# Mutating a minibinder against an HTH arsR-type domain-containing protein

The target was a bacterial HTH arsR-type domain-containing protein.

Target sequence: MPLDIDEIIKALSHPVRRDMLRWLKEPEKYFVEQDHPFEIGVCAGKFDQRTGLSQSTVSVHLATLQRAGLVTSRRVGQWNFFKRNEETIQAFLDQLGDEL

Starting binder sequence: NPLTKAEALRRLRALRIRLENAEDLDEEYDAVLQEMEATVVQATGVSAGELDNAFSELSKVSDLPIVPAAANFFEDVVEENA

Modelled complex:
Amino acid sequence: MPLDIDEIIKALSHPVRRDMLRWLKEPEKYFVEQDHPFEIGVCAGKFDQRTGLSQSTVSVHLATLQRAGLVTSRRVGQWNFFKRNEETIQAFLDQLGDEL
Amino acid sequence: NPLTKAEALRRLRALRIRLENAEDLDEEYDAVLQEMEATVVQATGVSAGELDNAFSELSKVSDLPIVPAAANFFEDVVEENA
């Protein structure tokens, strides 16, 4: 899958989006327990609780990360669960290391 | 008092301009998105959770950048539900 470096850099420009990616590395450490195991991802509502931002604000941030390919989502029932896209994150880091 | 469709759309259009200008102003960006959500809820009664789910699905298929996609989404919800 081709990387859009500019889109990834834009997605990383807001500090809450960098925090979301960091929290998703260790979801058991940062999030209140949810009804589904963290292996499927973190429910969008858990980000509301942690950030204190509105549901729509969190949704826009998660969509921004997803558009850049930095997270993936899975719908289970009425909830969306988000995970890091480790393949894309690693490819981005490798490309930056080669070019900078 | 409930917000009329026309009043809600006027507010959302002003908020879109603020959102576009706030993309690198983290606190303003978040505040504007919150005001847009509140405006839509006030005009339509659609819950914040329903808005979240619907935008998540739209964002997967939209070709627009996120800011115009979100702003169009909020306006469309008001158009269809107020």

All structures were modeled, and every verdict on binding is a prediction drawn from those models, not a measurement.

## Variant 1: Ser56Leu

Ser56Leu, in the binder's third helix, strengthened predicted binding. Serine had only grazed target Ser59, Asn80 and Phe82, whereas leucine settled against them. Its larger, nonpolar side chain probably filled space beside the phenylalanine ring that serine had left open. This variant became the parent, the design on which further mutations were made and against which they were judged.

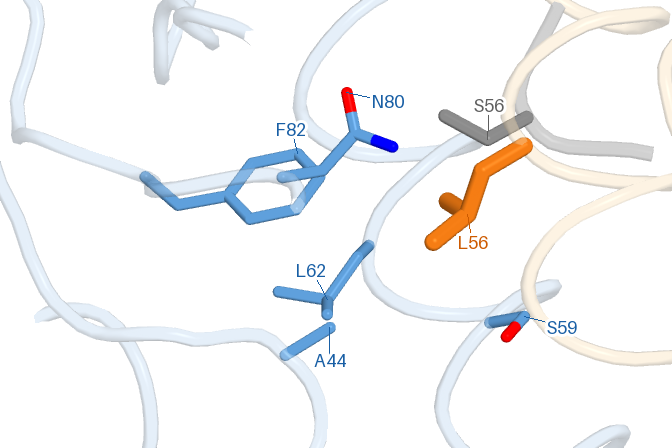
Ser56Leu, with the old side chain in gray, the new one in orange and target residues including Ser59, Asn80 and Phe82 in blue. Here and below, any dashes link polar atoms that lie close in one sampled model; the text follows the consensus of the predictions, so the two can differ.

## Variant 2: Asp26Leu

With Asp26Leu in helix 2, predicted binding was far weaker. The aspartate had made no consistent contact with the target, and the variant could not be placed reliably, so the contacts did not explain the loss. A position without a direct partner was not necessarily free to change. The parent kept Asp26.

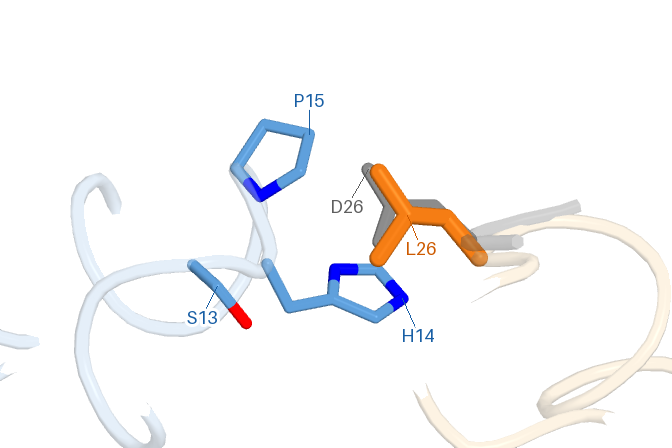
Asp26Leu beside target Ser13, His14 and Pro15.

## Variant 3: Glu37Asp and Ile66Glu

Combining Glu37Asp in helix 2 with Ile66Glu in helix 4 weakened predicted binding sharply. In the parent, Glu37 lay against target Ser56 and hydrogen-bonded to its backbone, while Ile66 rested on target Ala63 and Arg67. The variant gave no dependable model of the complex.

Aspartate may have been too short for the hydrogen bond, and glutamate may have spoiled a nonpolar contact. The effects could not be separated, and both mutations were dropped.

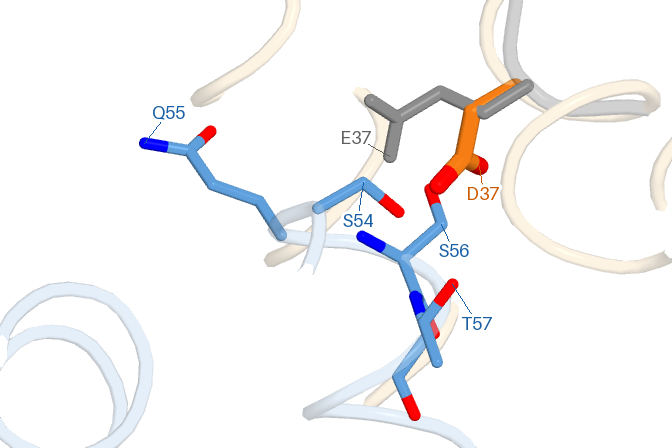
Glu37Asp overlaid on the parent's pose, near target Ser54, Gln55, Ser56 and Thr57.

## Variant 4: Glu57Gly

Predicted binding became weaker when Glu57Gly was made in helix 3. Glutamate had leaned against target Arg75, an oppositely charged partner, and glycine kept no lasting contact with the target. Losing that pairing probably mattered, and glycine's flexibility may also have loosened the helix. Glu57 was retained.

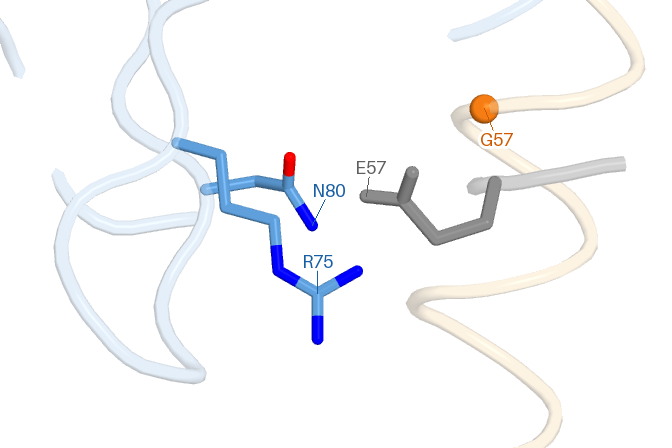
Glu57Gly with target Arg75 and Asn80.

## Variant 5: Glu57Trp

At the same position, Glu57Trp made predicted binding much weaker. Tryptophan can stack against arginine, but no trustworthy bound arrangement emerged to show it replacing glutamate's contact with target Arg75. Taken with the glycine result, this suggested that a flexible, acidic side chain suited the site better than either a gap or a bulky ring. The parent stayed the same.

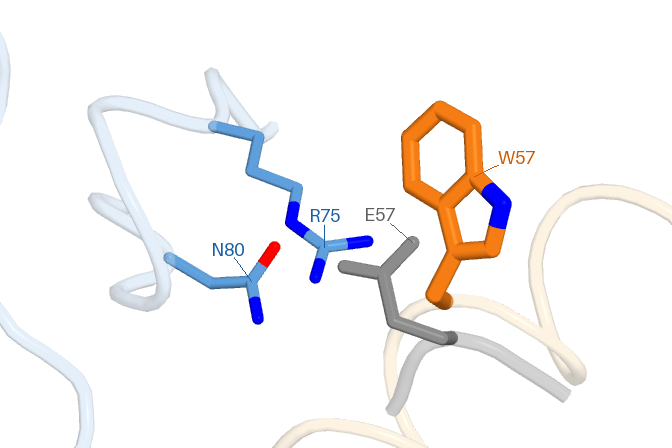
Glu57Trp next to target Arg75 and Asn80.

## Variant 6: Leu56His

Leu56His, in helix 3, gave weaker predicted binding than the parent. Histidine stayed against target Asn80 and Phe82 and formed hydrogen bonds to Ser73 and Asn80. However, leucine's contact with target Ser59 disappeared, as did the contact between binder Asp52 and target Gln55.

A polar group must give up bonds to water as it enters an interface, so the new hydrogen bonds may have returned too little to offset the lost packing. Leucine remained.

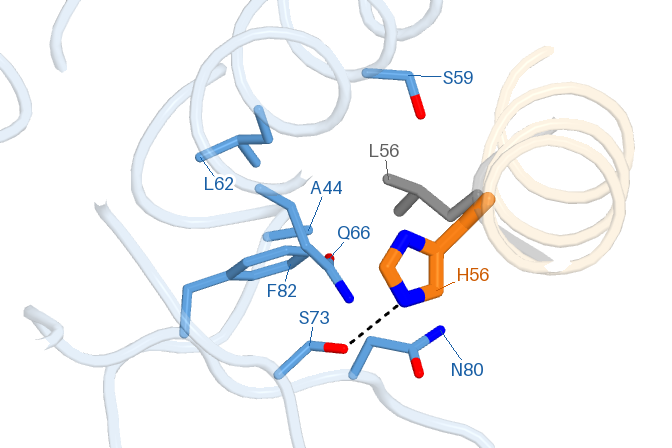
Leu56His among target residues including Ser59, Ser73, Asn80 and Phe82.

## Variant 7: Gln34Asp and Ile66Glu

Gln34Asp in helix 2, paired with Ile66Glu in helix 4, left predicted binding far weaker. The parent's Gln34 had touched target Ser54, and its Ile66 had covered target Ala63 and Arg67. Where the variant would sit was uncertain, and it was set aside. Both variants containing Ile66Glu had now fared badly, which cast suspicion on a charge at that position, although the mutation was not tested alone.

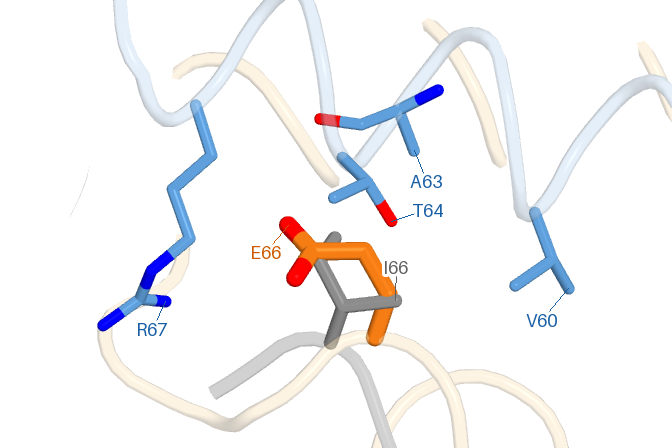
Ile66Glu with target Val60, Ala63, Thr64 and Arg67.

## Variant 8: Phe55Ser

Phe55Ser in helix 3 greatly weakened predicted binding. The phenylalanine ring had lain across target Val60 and Ala63. Serine touched target Ser59 and Ala63 but no longer reached Val60, and the backbone hydrogen bond from binder Ser62 to target Arg67 was also lost. A small hydroxyl-bearing side chain was probably poor cover for this hydrophobic patch, so the parent kept its ring.

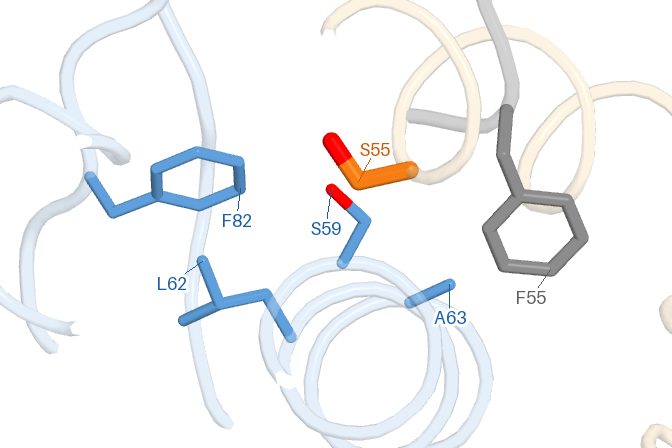
Phe55Ser, with the parent overlaid on the variant's pose, near target Ser59, Leu62, Ala63 and Phe82.

## Variant 9: Asp30Arg and Phe55Ile

The variant carrying Asp30Arg in helix 2 and Phe55Ile in helix 3 was predicted to bind far more weakly. Asp30 had sat against target Thr57, and Phe55 against target Val60 and Ala63. The new complex was too uncertain to read for contacts. Arginine reversed the charge and added length, while isoleucine replaced a flat ring with a shorter, branched shape. Either could have disturbed the fit, and neither was kept.

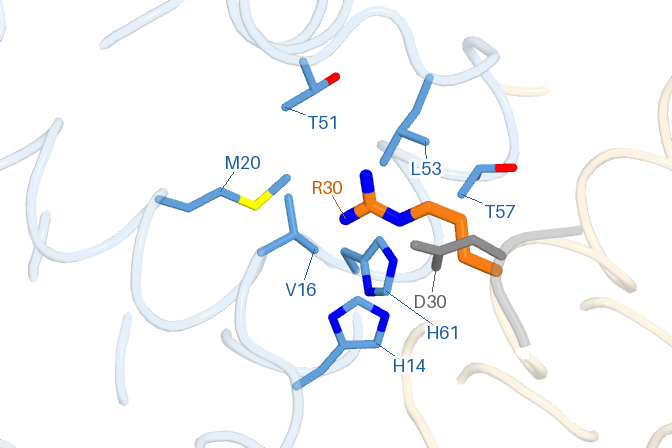
Asp30Arg superimposed on the parent's pose, with target residues including His14, Leu53, Thr57 and His61.

## Variant 10: Glu37Tyr

Glu37Tyr weakened predicted binding. At this helix 2 position, tyrosine still lay against target Ser56 but lacked glutamate's hydrogen bond to that residue's backbone. A carboxylate is a good acceptor for a backbone NH, and simple contact apparently did not substitute for it. The parent retained Glu37.

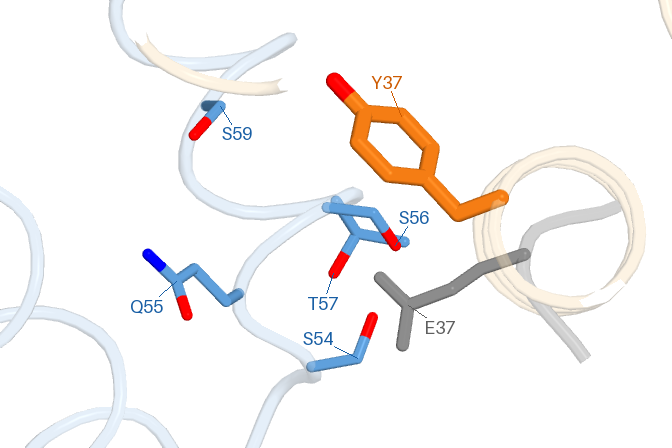
Glu37Tyr beside target Ser54, Gln55, Ser56, Thr57 and Ser59.

## Variant 11: Leu56Asp

Predicted binding was much weaker with Leu56Asp in helix 3. Where leucine had fitted against target Ser59, Asn80 and Phe82, aspartate made only glancing contact with Gln66, Ser73, Asn80 and Phe82. Leucine stayed, having outperformed serine, histidine and aspartate, a pattern that pointed to a preference for nonpolar bulk near target Phe82.

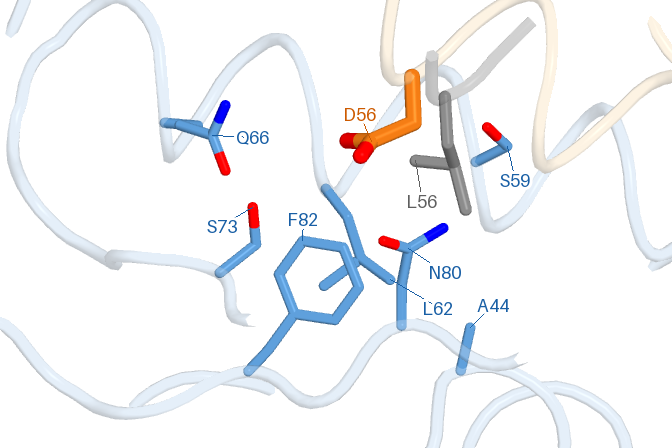
Leu56Asp among target residues including Gln66, Ser73, Asn80 and Phe82.

## Variant 12: Asp52Tyr

Asp52Tyr, also in helix 3, led to weaker predicted binding. Aspartate had touched target Gln55 and Ser59 and hydrogen-bonded to the serine, although it sat near the like charge of target Asp48. Tyrosine removed that repulsion, stayed against Gln55 and Ser59, and reached target Ala44 and Gly45, hydrogen-bonding to their backbone.

The broader contact did not pay off, perhaps because the bond to target Ser59 was lost or the ring was hard to accommodate. The mutation was discarded.

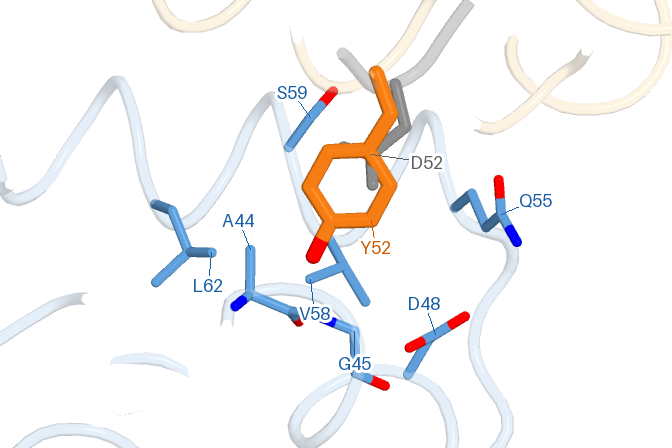
Asp52Tyr with target residues including Ala44, Gly45, Asp48, Gln55 and Ser59.

## Variant 13: Leu33Ala

Trimming a helix 2 side chain with Leu33Ala made predicted binding far weaker. Leucine had nestled against target Thr57 and Val60, and the alanine variant found no convincing position on the target. Alanine's methyl group was probably too short to maintain this hydrophobic contact between the helices. Leu33 was preserved.

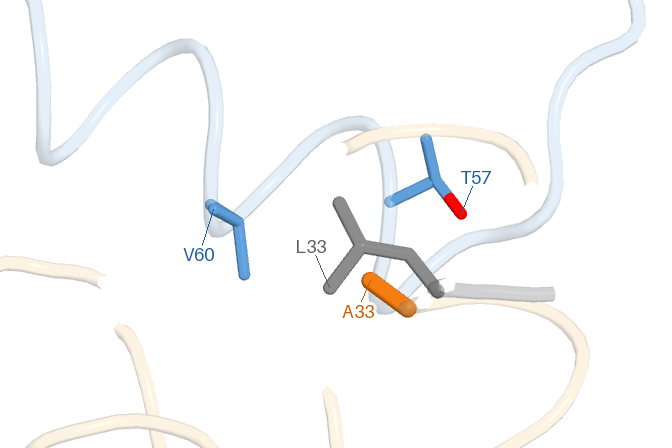
Leu33Ala overlaid on the parent's pose, facing target Thr57 and Val60.

## Variant 14: Tyr29Glu and Glu57Gln

Together, Tyr29Glu in helix 2 and Glu57Gln in helix 3 produced much weaker predicted binding. Tyr29 had contacted target Val60, and Glu57 target Arg75, but the variant's contacts could not be modeled with confidence. One mutation exchanged a ring for a charge near a nonpolar residue, and the other removed a charge beside an arginine. Their shares of the loss were unknown, and the parent was unchanged.

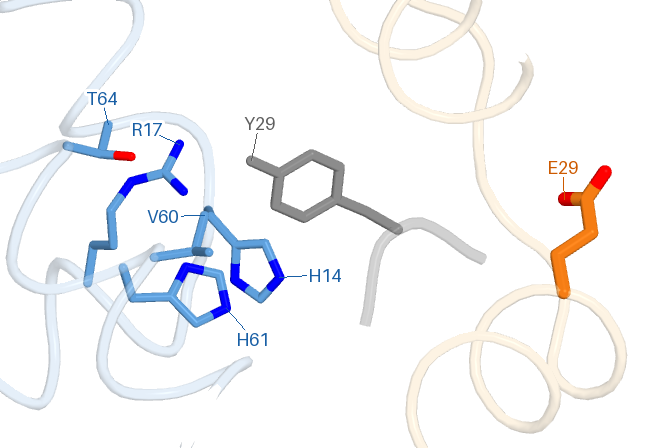
Tyr29Glu superimposed on the parent's pose, near target His14, Arg17, Val60, His61 and Thr64.

## Variant 15: Ser59Trp

Ser59Trp, late in the binder's third helix, weakened predicted binding severely. The serine's backbone had hydrogen-bonded to target Arg67. Tryptophan instead bonded to the backbone of target Ala63 and pressed against Ala63 and Arg67, while binder Ile66 lost its contact with Arg67. The large ring seemed to gain its contacts by disrupting a better arrangement around the arginine, and it was not carried forward.

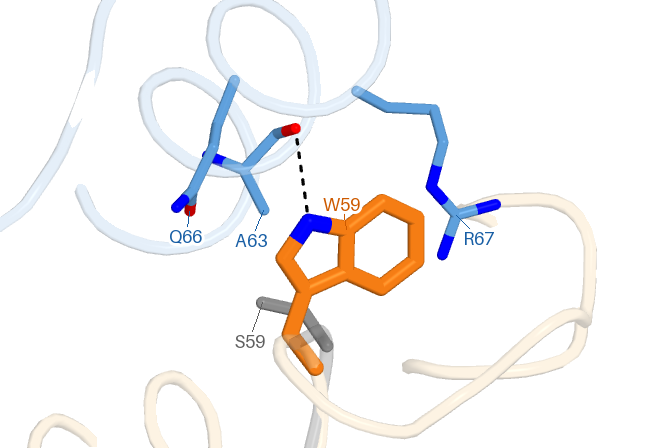
Binder Ser59Trp with target Ala63, Gln66 and Arg67.

## Variant 16: Leu64Glu

With Leu64Glu, in the loop between helices 3 and 4, predicted binding was far weaker. Both residues made the same backbone hydrogen bond to target Arg67, so the contacts offered no explanation. Placing a negative charge near an arginine was no guarantee of improvement, and the parent kept Leu64.

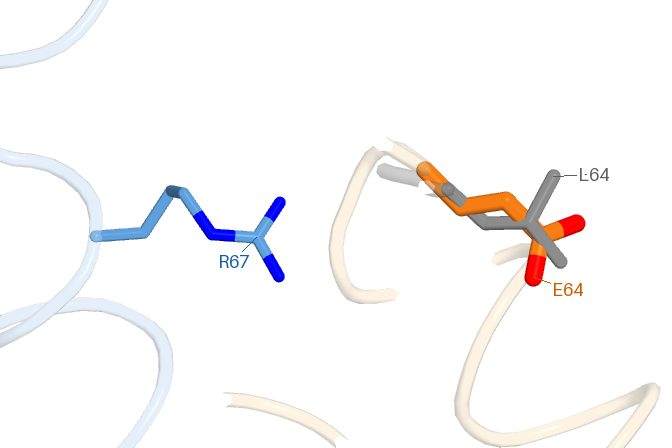
Leu64Glu beside target Arg67.

## Variant 17: Asp26Pro

Asp26Pro in helix 2 made predicted binding far stronger. Unlike aspartate, which had no regular partner, proline rested against target His14 and Pro15, and its backbone hydrogen-bonded to His14. Binder Gln34 also gained a contact with target Leu53.

Leucine had fared badly here, so hydrophobicity alone was an unlikely explanation. Proline restricts the backbone and is often tolerated at the start of a helix, and it may have held this segment in a shape that suited the target. The variant, carrying Ser56Leu and Asp26Pro, became the parent.

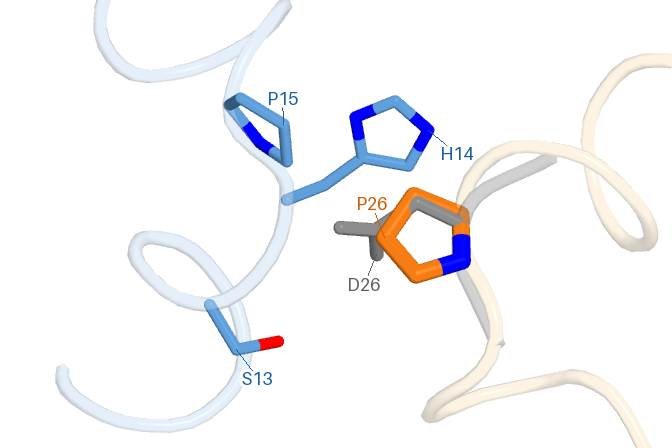
Asp26Pro beside target Ser13, His14 and Pro15.

## Variant 18: Asp52Gly and Ala69Leu

Adding Asp52Gly in helix 3 and Ala69Leu in helix 4 gave stronger predicted binding. In this parent, Asp52 touched target Gln55 and lay near the negative charge of target Asp48. Glycine shed the charge and made a backbone hydrogen bond to target Ser59. Leu69 just brushed target Arg67, where alanine had made no persistent contact. Elsewhere, binder Gln34 gained contact with target Thr57, and binder Phe55 with target Ala63.

Removing repulsion without adding tyrosine's bulk may have let the helices sit closer, but neither mutation was tested alone, so neither could be given the credit. Both were kept.

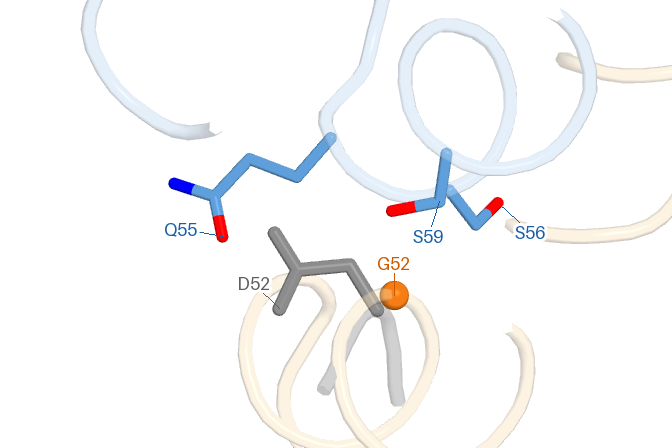
Asp52Gly with target Gln55, Ser56 and Ser59.

## The final design: Asp26Pro, Asp52Gly, Ser56Leu and Ala69Leu

Variant 18 was the best design overall. Its predicted binding was far stronger than that of the starting binder, and its interface was modeled with confidence.

Final binder sequence: NPLTKAEALRRLRALRIRLENAEDLPEEYDAVLQEMEATVVQATGVSAGELGNAFLELSKVSDLPIVPLAANFFEDVVEENA

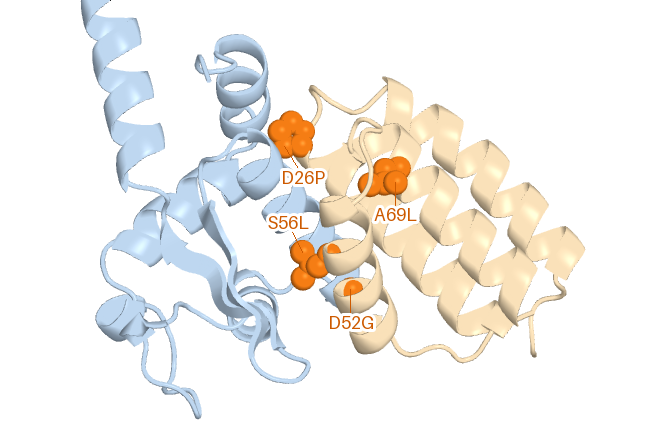
The final complex, with the target in pale blue, the binder in pale orange and side chains that differ from the start as orange spheres.

## What the predictions favored for this target

At the center of the interface, the predictions favored sizable nonpolar side chains. Binder Leu33 met target Thr57 and Val60, Phe55 covered target Ser59, Val60 and Ala63, and Leu56 fitted against target Ser59, Asn80 and Phe82. Single mutations supported each of these choices. Binder Tyr29 and Ile66 extended the packing, and Asp30 and Gln34 added hydrogen bonds in the final model, but these residues were changed only in pairs, so their individual importance was less certain.

Around that center, the models preferred proline at binder position 26, against target His14 and Pro15. They favored glutamate at 37, hydrogen-bonded to target Ser54 and Ser56, and at 57, which formed a salt bridge with target Arg75 in the final design. Glycine at 52 was favored in combination with leucine at 69. The backbones of binder Ser59, Ser62 and Leu64 held target Arg67, an arrangement that seemed best left intact.

The changes to avoid, according to the predictions, were shrinking the central hydrophobic residues or making them polar, putting large rings at binder positions 37, 52, 57 or 59, and placing leucine at 26, glycine at 57 or glutamate at 64. Extra hydrogen bonds did not improve predicted binding when they came at the expense of existing packing or bonds, as with Leu56His, Asp52Tyr and Ser59Trp.